Substitutions in a nanobody directed at a Bacillaceae IDEAL domain-containing protein

Target sequence: MYKNGFARSQMARSMSRETFLKYVATTIERQLQEWNASYAVVVLKLTDYHVWVNGTEEYYELSVAVDELEQLQKSSPYALDRHIWRLLQNQGLSIEKGYGDYIEFVMQ

Starting nanobody (VHH) sequence: QVQLVESGGGLVQPGGSLRLSCAASGFTYSNYADTWVRQAPGKGPEWIATILSNGRILYADSTKGRFTISRDNAKNTLYLQMTSLKPEDTALYYCARLEERDTTVPILAYRGPGTQVTVSS

A model of the two together, with the target as the first chain:
Amino acid sequence: MYKNGFARSQMARSMSRETFLKYVATTIERQLQEWNASYAVVVLKLTDYHVWVNGTEEYYELSVAVDELEQLQKSSPYALDRHIWRLLQNQGLSIEKGYGDYIEFVMQ
Amino acid sequence: QVQLVESGGGLVQPGGSLRLSCAASGFTYSNYADTWVRQAPGKGPEWIATILSNGRILYADSTKGRFTISRDNAKNTLYLQMTSLKPEDTALYYCARLEERDTTVPILAYRGPGTQVTVSS
């Protein structure tokens, strides 16, 4: 069993959906900053959770509904990460090799 | 009890300018990200700009170059300077404050009731 997957599963089971989203968004921001330190992620809860990703010359935005977040959190250890990365990739964000196995595991 | 109260809205002609204020009170001071959002009737919320606790400023593409976010920490007040206003800028404008910790992305928001901006001839 992949070590990070076990720890992530424990977090998904024990954390509230907002705490889990905060953890995942922070993980994504840290990975983005490895590629370019100027990246910043902002999450705002309105009716849905709105996520904005800012870089030097570009930005990306997406939203996750409350029930969608609950489903992703319960689905698999990195389902929420993958969902967000796919949305960013579909808008043109280049995904590179990251620290350790994170990007490899999430994107495969 | 935390509060955010917006002011400075009103009726303005196209091409005009307005400065919105957001007075914060009751917060246990720590690191904050402060954000302006607007919502037009019948539409979803639209992000305008955020100023992070370290002073870095992020703008949405739609208002970049026309709107300027700033913060006066001594007065605990957030500002939005708006110029070259257009009818499509008509909306309820409100501020939100997000608690920041070190490198943690903020998620929870306190928001005010908003201030109406109407751009019409």

The target was an IDEAL domain-containing protein from Bacillaceae, possibly a single domain of it. Its site comprised a helix bearing E18, K22, A25, T26 and E29, a largely hydrophobic strand from A40 to K45, flanking loop residues such as S38 and L46, and further strand residues including W52, N54 and Y59. In the starting nanobody, CDR3 lay against the helix and hydrophobic strand, CDR2 met target S38 and N54, and the framework covered target L46, W52 and Y59.

Numbering is sequential along each chain and follows no antibody scheme. Each trial was made from, and compared with, the best design so far, called the template. All structures and binding effects were computed, so experiments might show something different.

Trial 1 introduced L52D in CDR2, and the variant was predicted to bind far worse. The leucine had only grazed target A40 and V42, yet with aspartate the nanobody could not be placed reliably. A carboxylate beside these nonpolar residues would probably lose hydration without finding a partner, so even a marginal contact may constrain the chemistry.

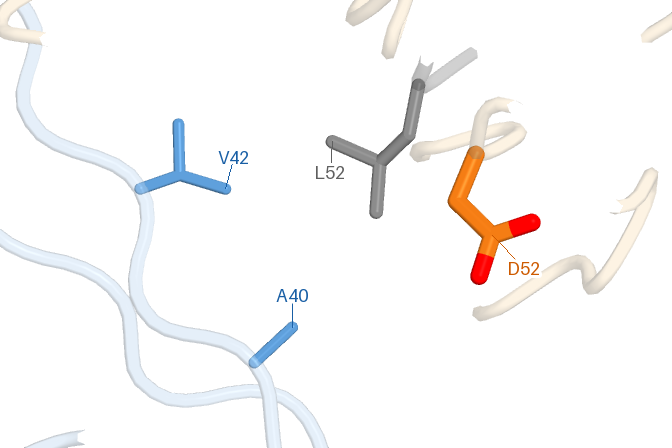
Binder L52D with target A40 and V42, the old side chain in gray, the new one in orange and target residues in blue. Throughout, dashed lines are the polar contacts of just the one model drawn; the text counts only contacts that most of the models share.

In trial 2, V105G in CDR3 came out far behind in the prediction. The valine had nestled between target A25, T26 and E29 on the helix and V41 and V43 on the strand, with its backbone hydrogen-bonded to T26. The glycine variant had no dependable binding mode. Removing the side chain plausibly emptied this niche and loosened the loop.

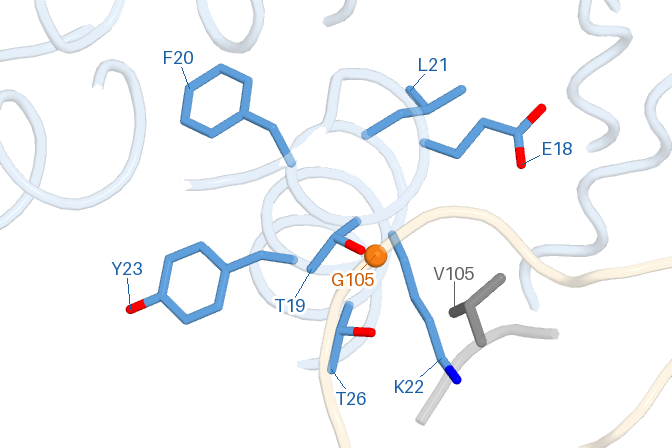
Binder V105G, with the variant laid onto the template's pose, near target residues including E18, K22 and T26.

The CDR2 substitution R56S, in trial 3, gave a far poorer predicted binder. The arginine had rested against target S38 and hydrogen-bonded to its backbone, whereas serine left the complex uncertain. Serine can also donate a hydrogen bond, but it was probably too short to reach this target loop.

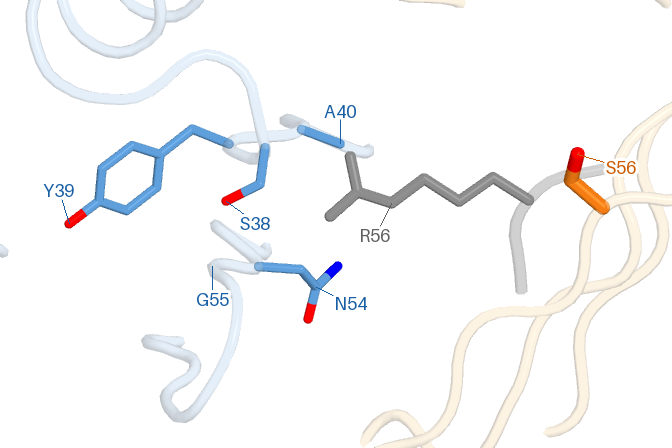
Binder R56S with target S38, Y39, A40, N54 and G55.

Trial 4 combined T104Q and I107W in CDR3 and was about level with the template by the score. Binder T104 had leaned on target K22, while the glutamine merely brushed K22 and T26. The tryptophan kept the isoleucine's target partners, E18, L21, K22, V43 and Y49, suggesting room for a larger hydrophobic group. Binder P106 gained contact with target V42 and a main-chain hydrogen bond with V43, without a net predicted benefit. Neither substitution was retained.

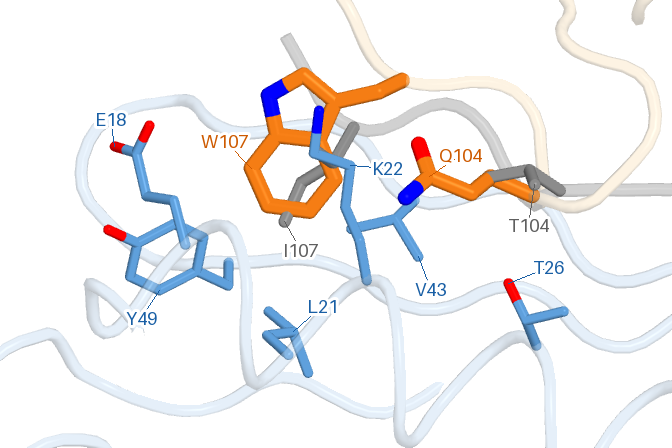
Binder T104Q and I107W with target E18, L21, K22, T26, V43 and Y49.

With V105A and I107F in CDR3, the nanobody of trial 5 was predicted to bind worse. Both original residues had bridged the target's helix and strand, and no trustworthy arrangement emerged for their replacements. Alanine may have underfilled the valine's niche, although the phenylalanine's share in the result could not be separated.

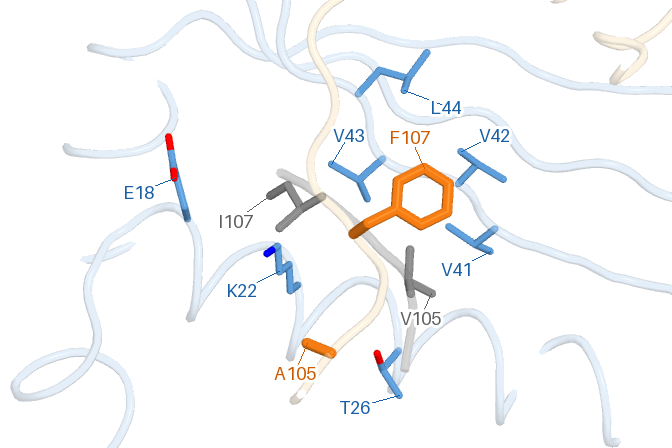
Binder V105A and I107F with target E18, K22, T26 and V41 to L44.

Trial 6 made the substitution L58F in CDR2, which proved far inferior by the score. The leucine had lain against target N54, and the phenylalanine variant found no well-defined position on the target. Since both side chains are hydrophobic, the likelier difficulty was fitting a larger, rigid ring into the same space.

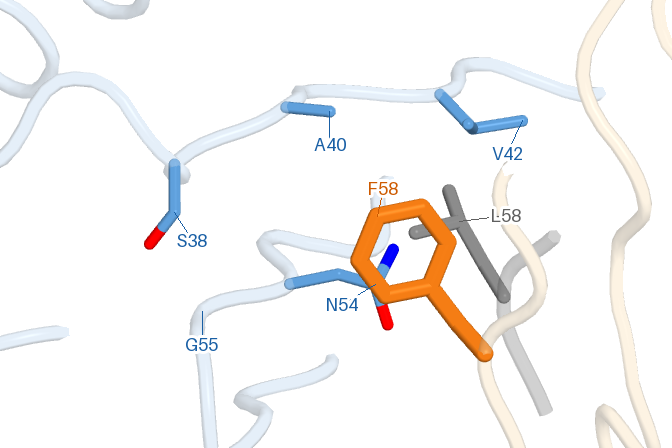
Binder L58F with target S38, A40, V42, N54 and G55.

In trial 7, Y59D in CDR2 and L98Y in CDR3 together came out behind in the prediction. Binder Y59 had lightly touched target N54, and binder L98 had sat against target L44. The new contacts were too uncertain to interpret. The added charge, the added bulk or both could have been responsible.

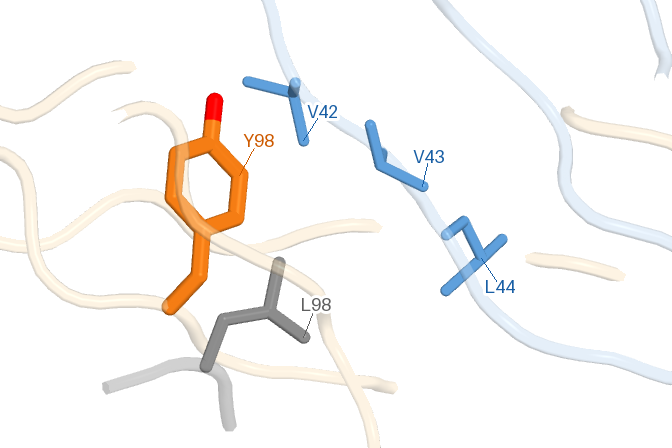
Binder L98Y with target V42, V43 and L44.

Trial 8 changed adjacent CDR3 residues through V105W and P106L, yielding a poorer predicted binder. The valine had occupied the niche between helix and strand, the proline had just reached target V43, and the variant could not be positioned with confidence. Tryptophan may have been too large, or the loop may have needed proline's rigidity. The starting design remained the template.

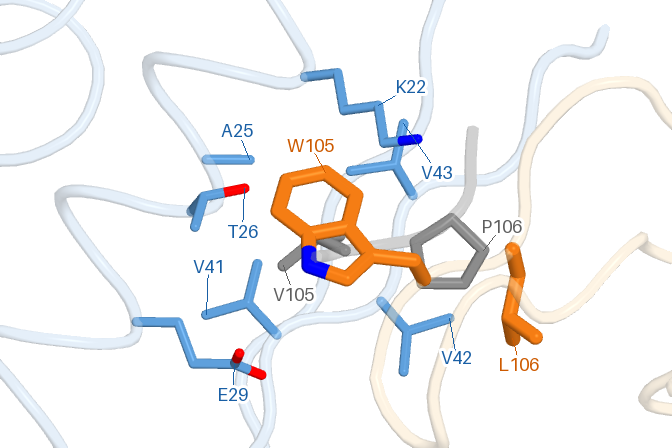
Binder V105W and P106L with target K22, A25, T26, E29 and V41 to V43.

R101T in CDR3, the substitution of trial 9, was predicted to bind better. Neither arginine nor threonine made lasting contact with the target, but the interface changed elsewhere. Binder W47 gained target N54, binder A60 gained target Y59, and binder P106 formed a main-chain hydrogen bond with target V43. Meanwhile, binder V105 lost target V43, and binder I107 lost target E18 and Y49. The effect was presumably indirect, perhaps through the conformation of CDR3. This variant became the template.

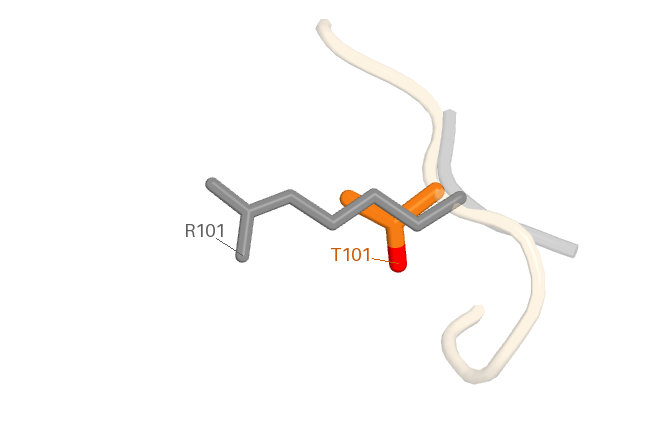
Binder R101T, with no target residue close enough to be drawn.

Trial 10 added E99P and T103S in CDR3 and fell far behind in the prediction. In the template, binder E99 had no persistent target partner, and binder T103 only skimmed target T26. These sparse contacts did not explain why the variant lacked a credible complex. A change in loop shape was possible, but this pair alone could not assign it to either substitution.

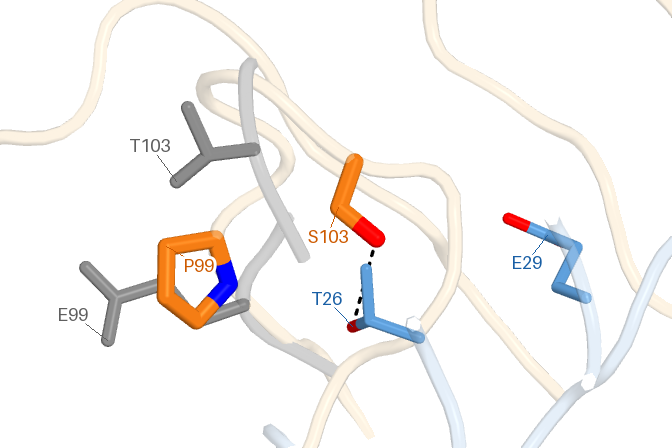
Binder E99P and T103S with target T26 and E29.

In trial 11, A109D in CDR3 was far inferior by the score. The alanine had lain against target L44, and with aspartate the nanobody had no settled placement. In this template, a larger, charged side chain may have been unable to fit beside the target leucine while staying hydrated.

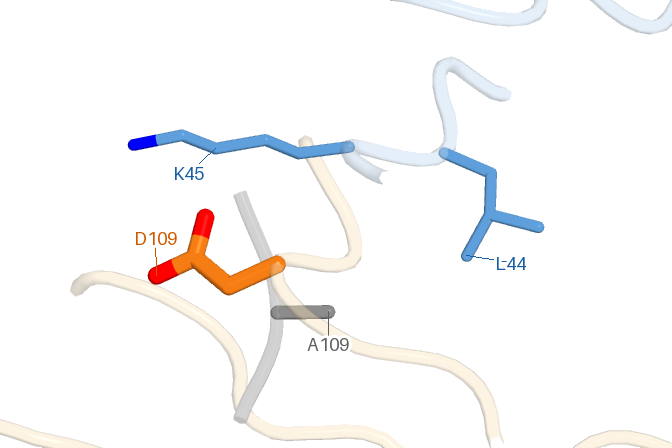
Binder A109D with target L44 and K45.

Trial 12 applied E99P alone, and the variant was predicted to bind far worse. Although the glutamate had not engaged the target steadily, the modelled complex again became unreliable. Proline restricts the backbone and removes an amide hydrogen, so it may have distorted the base of CDR3. It was sufficient to produce a decline like that in trial 10.

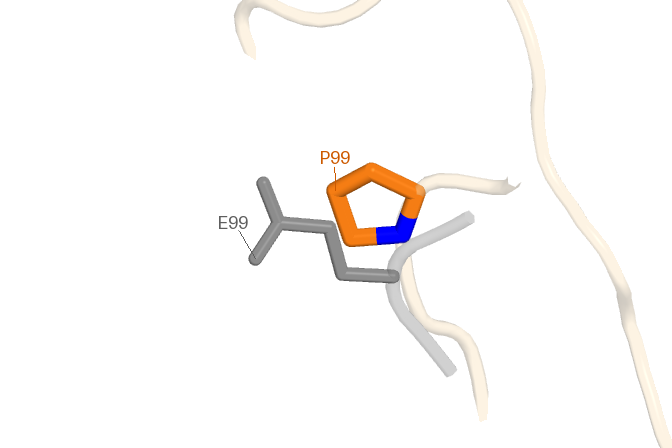
Binder E99P, with no target residue near enough to appear.

Trial 13 paired L98G with A109D in CDR3 and came out far ahead in the prediction. Both original residues had contacted target L44. The glycine made no stable contact, while the aspartate now lay against target K45, a favorable neighbor for a negative charge. The nanobody shifted on the target, bringing framework V37 and W47 onto target L44, and W47 onto target E61. Binder W47 left target N54 and Y59, and binder I107 left target L21.

Because A109D alone had fared so poorly in the same template, its effect evidently depended on position 98. Removing the leucine may have let the framework close over target L44 and the aspartate settle by the lysine. L98G was not tested alone, so whether the aspartate itself helped remained unknown. Both substitutions entered the template.

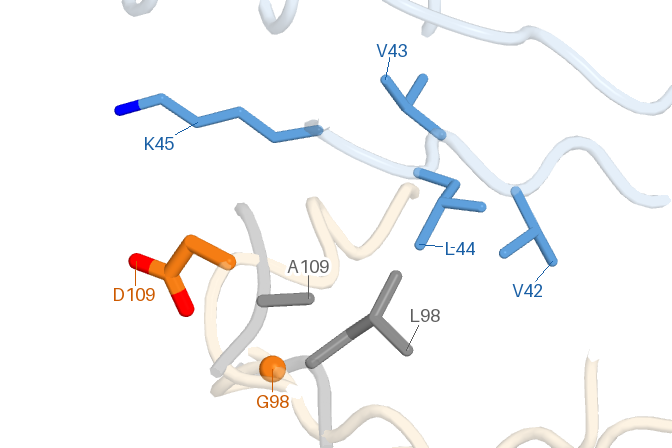
Binder L98G and A109D with target V42, V43, L44 and K45.

L108P in CDR3 made the nanobody of trial 14 a far poorer predicted binder. The leucine had contacted target V42 and L44, while its backbone paired with those of target V43 and K45, as between neighboring β-strands. No convincing complex was obtained with proline, which cannot donate a backbone hydrogen bond and probably disrupted that pairing.

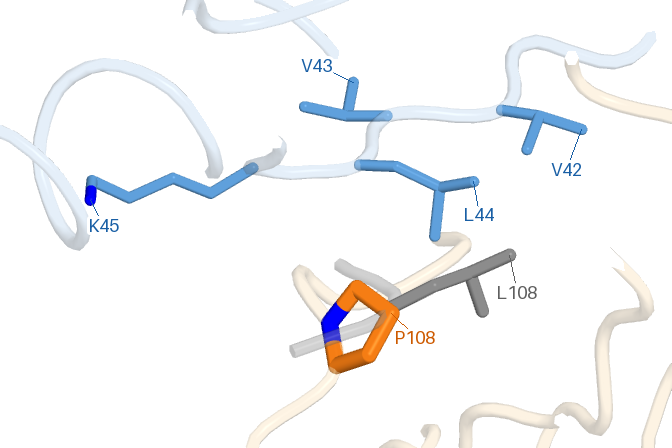
Binder L108P with target V42, V43, L44 and K45.

Trial 15 introduced T103S on its own, and the variant was superior by the score. Where the threonine had made glancing contact with target T26, the serine formed a hydrogen bond through its backbone to target R30. Losing the branching methyl group may have let this part of CDR3 turn toward the arginine. The substitution, earlier seen only alongside E99P in a different template, was carried forward, although binder W47 lost contact with target E61.

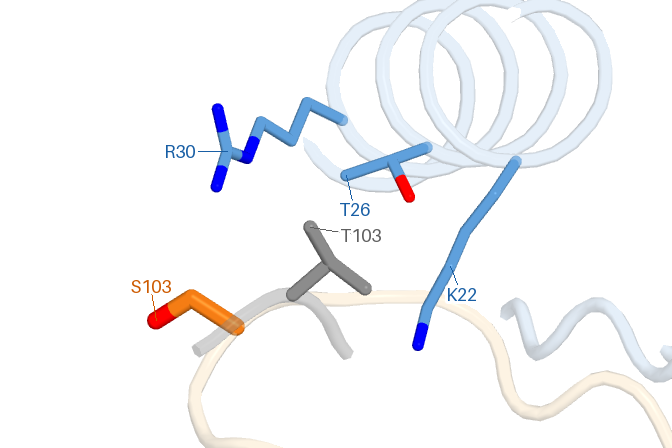
Binder T103S with target K22, T26 and R30.

In trial 16, the binder received N54S in CDR2 and E100Q in CDR3 and was predicted to bind better. Neither position held a consistent target contact before or after, and the only interface change was that framework Y94 parted from target L46. The contacts therefore did not explain the gain, nor could it be credited to one substitution. Both joined the template.

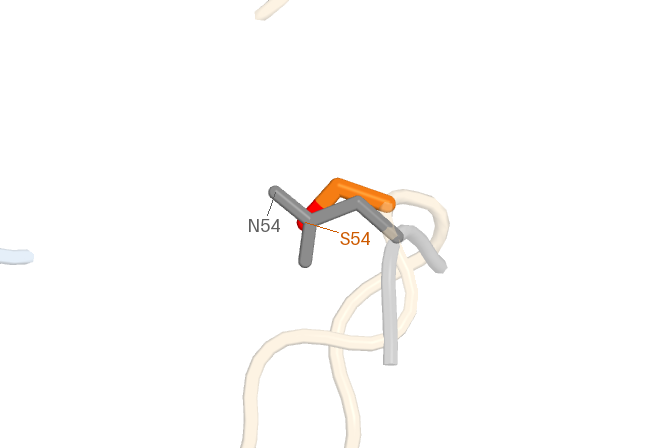
Binder N54S, with no target residue close enough to be shown.

Trial 17, R56G in CDR2, came out far behind in the prediction. Glycine kept neither the arginine's contact with target S38 nor its hydrogen bond to that backbone. Binder L58 also lost target N54, although framework P45 gained target L44 and W52. Together with R56S, this suggested that the arginine's long side chain secured the CDR2 side of the interface.

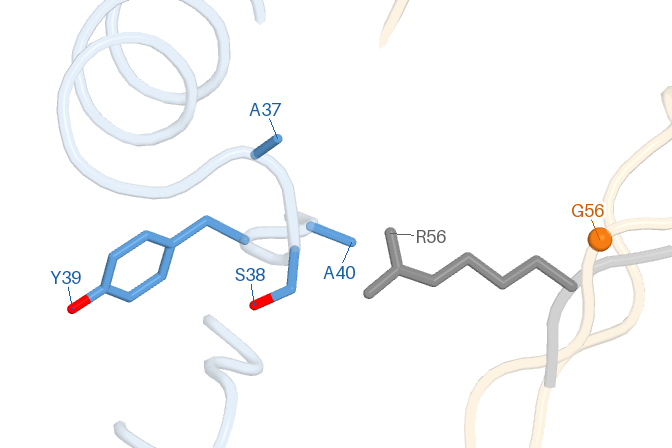
Binder R56G with target A37, S38, Y39 and A40.

T104Q in CDR3, tested singly in trial 18, left predicted binding essentially unchanged. Threonine and glutamine alike only brushed target K22 and T26, and a new contact between framework V37 and target W52 brought no evident advantage. As in trial 4, the position appeared to accept either polar side chain. The template kept its threonine.

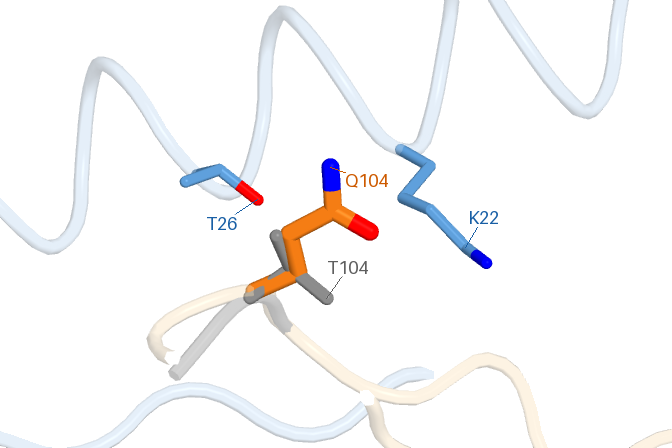
Binder T104Q with target K22 and T26.

Trial 19 combined D102S and V105G in CDR3, and the result was far inferior by the score. Position 102 had no regular target partner in either form. The valine had contacted target A25, T26, E29, V41 and V42, with a backbone hydrogen bond to T26, whereas glycine scarcely reached T26 and E29. Binder L108 also lost its main-chain bond with target K45. Given trial 2, loss of the valine was the likelier cause, though D102S may have contributed.

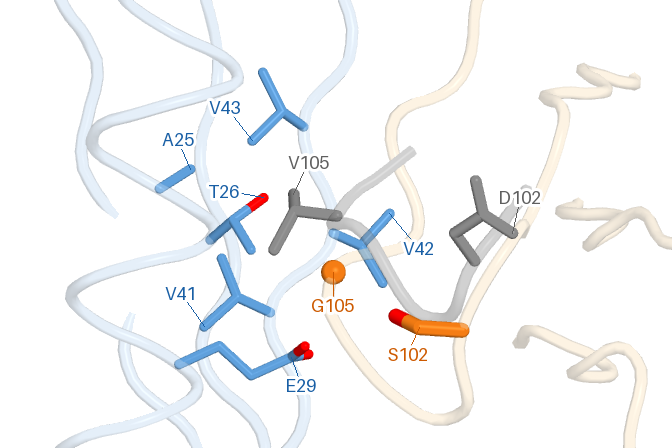
Binder D102S and V105G with target A25, T26, E29 and V41 to V43.

The best design overall was that of trial 16, carrying N54S, L98G, E100Q, R101T, T103S and A109D. It was predicted to bind far better than the starting nanobody, and its interface was modelled with confidence.

Final nanobody sequence: QVQLVESGGGLVQPGGSLRLSCAASGFTYSNYADTWVRQAPGKGPEWIATILSSGRILYADSTKGRFTISRDNAKNTLYLQMTSLKPEDTALYYCARGEQTDSTVPILDYRGPGTQVTVSS

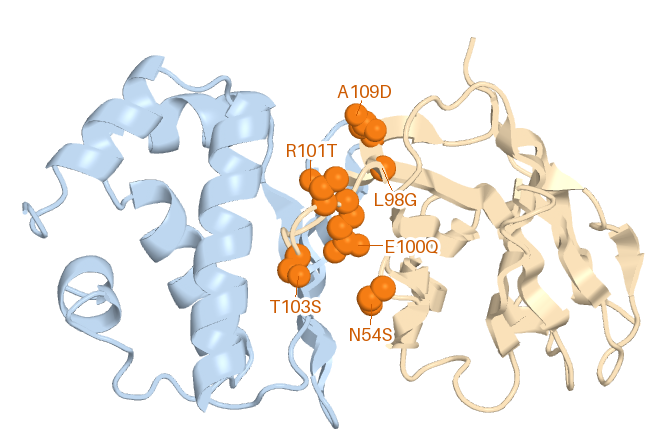
The whole final complex, with the target in pale blue, the binder in pale orange and side chains that differ from the start as orange spheres.

Taken together, the predictions favored a CDR3 running along the target's hydrophobic strand, with binder P106 and L108 pairing through their backbones with target V43 and K45. A compact hydrophobic side chain suited binder position 105, between helix and strand, where every variant lacking valine fell behind. Position 107 held isoleucine against target E18, K22 and V43 and appeared to tolerate tryptophan. Glycine at 98 together with aspartate at 109 was favored, with framework V37 covering target L44 and the aspartate beside target K45, despite the like charge of target E18 nearby. Serine was preferred to threonine at 103, and threonine to arginine at 101.

Outside CDR3, the favored interface used the long hydrogen-bond donor R56 at target S38, the aliphatic L58 at target A40 and N54, and the backbone of binder Y59 at target N54. Nonpolar framework residues completed it, with P45 on target L46 and H50, and W47 on target W52 and once more on N54 and Y59. The predictions argued against proline at binder positions 99 and 108, short side chains at 56, glycine at 105, phenylalanine at 58, aspartate at 52, and aspartate at 109 while leucine remained at 98.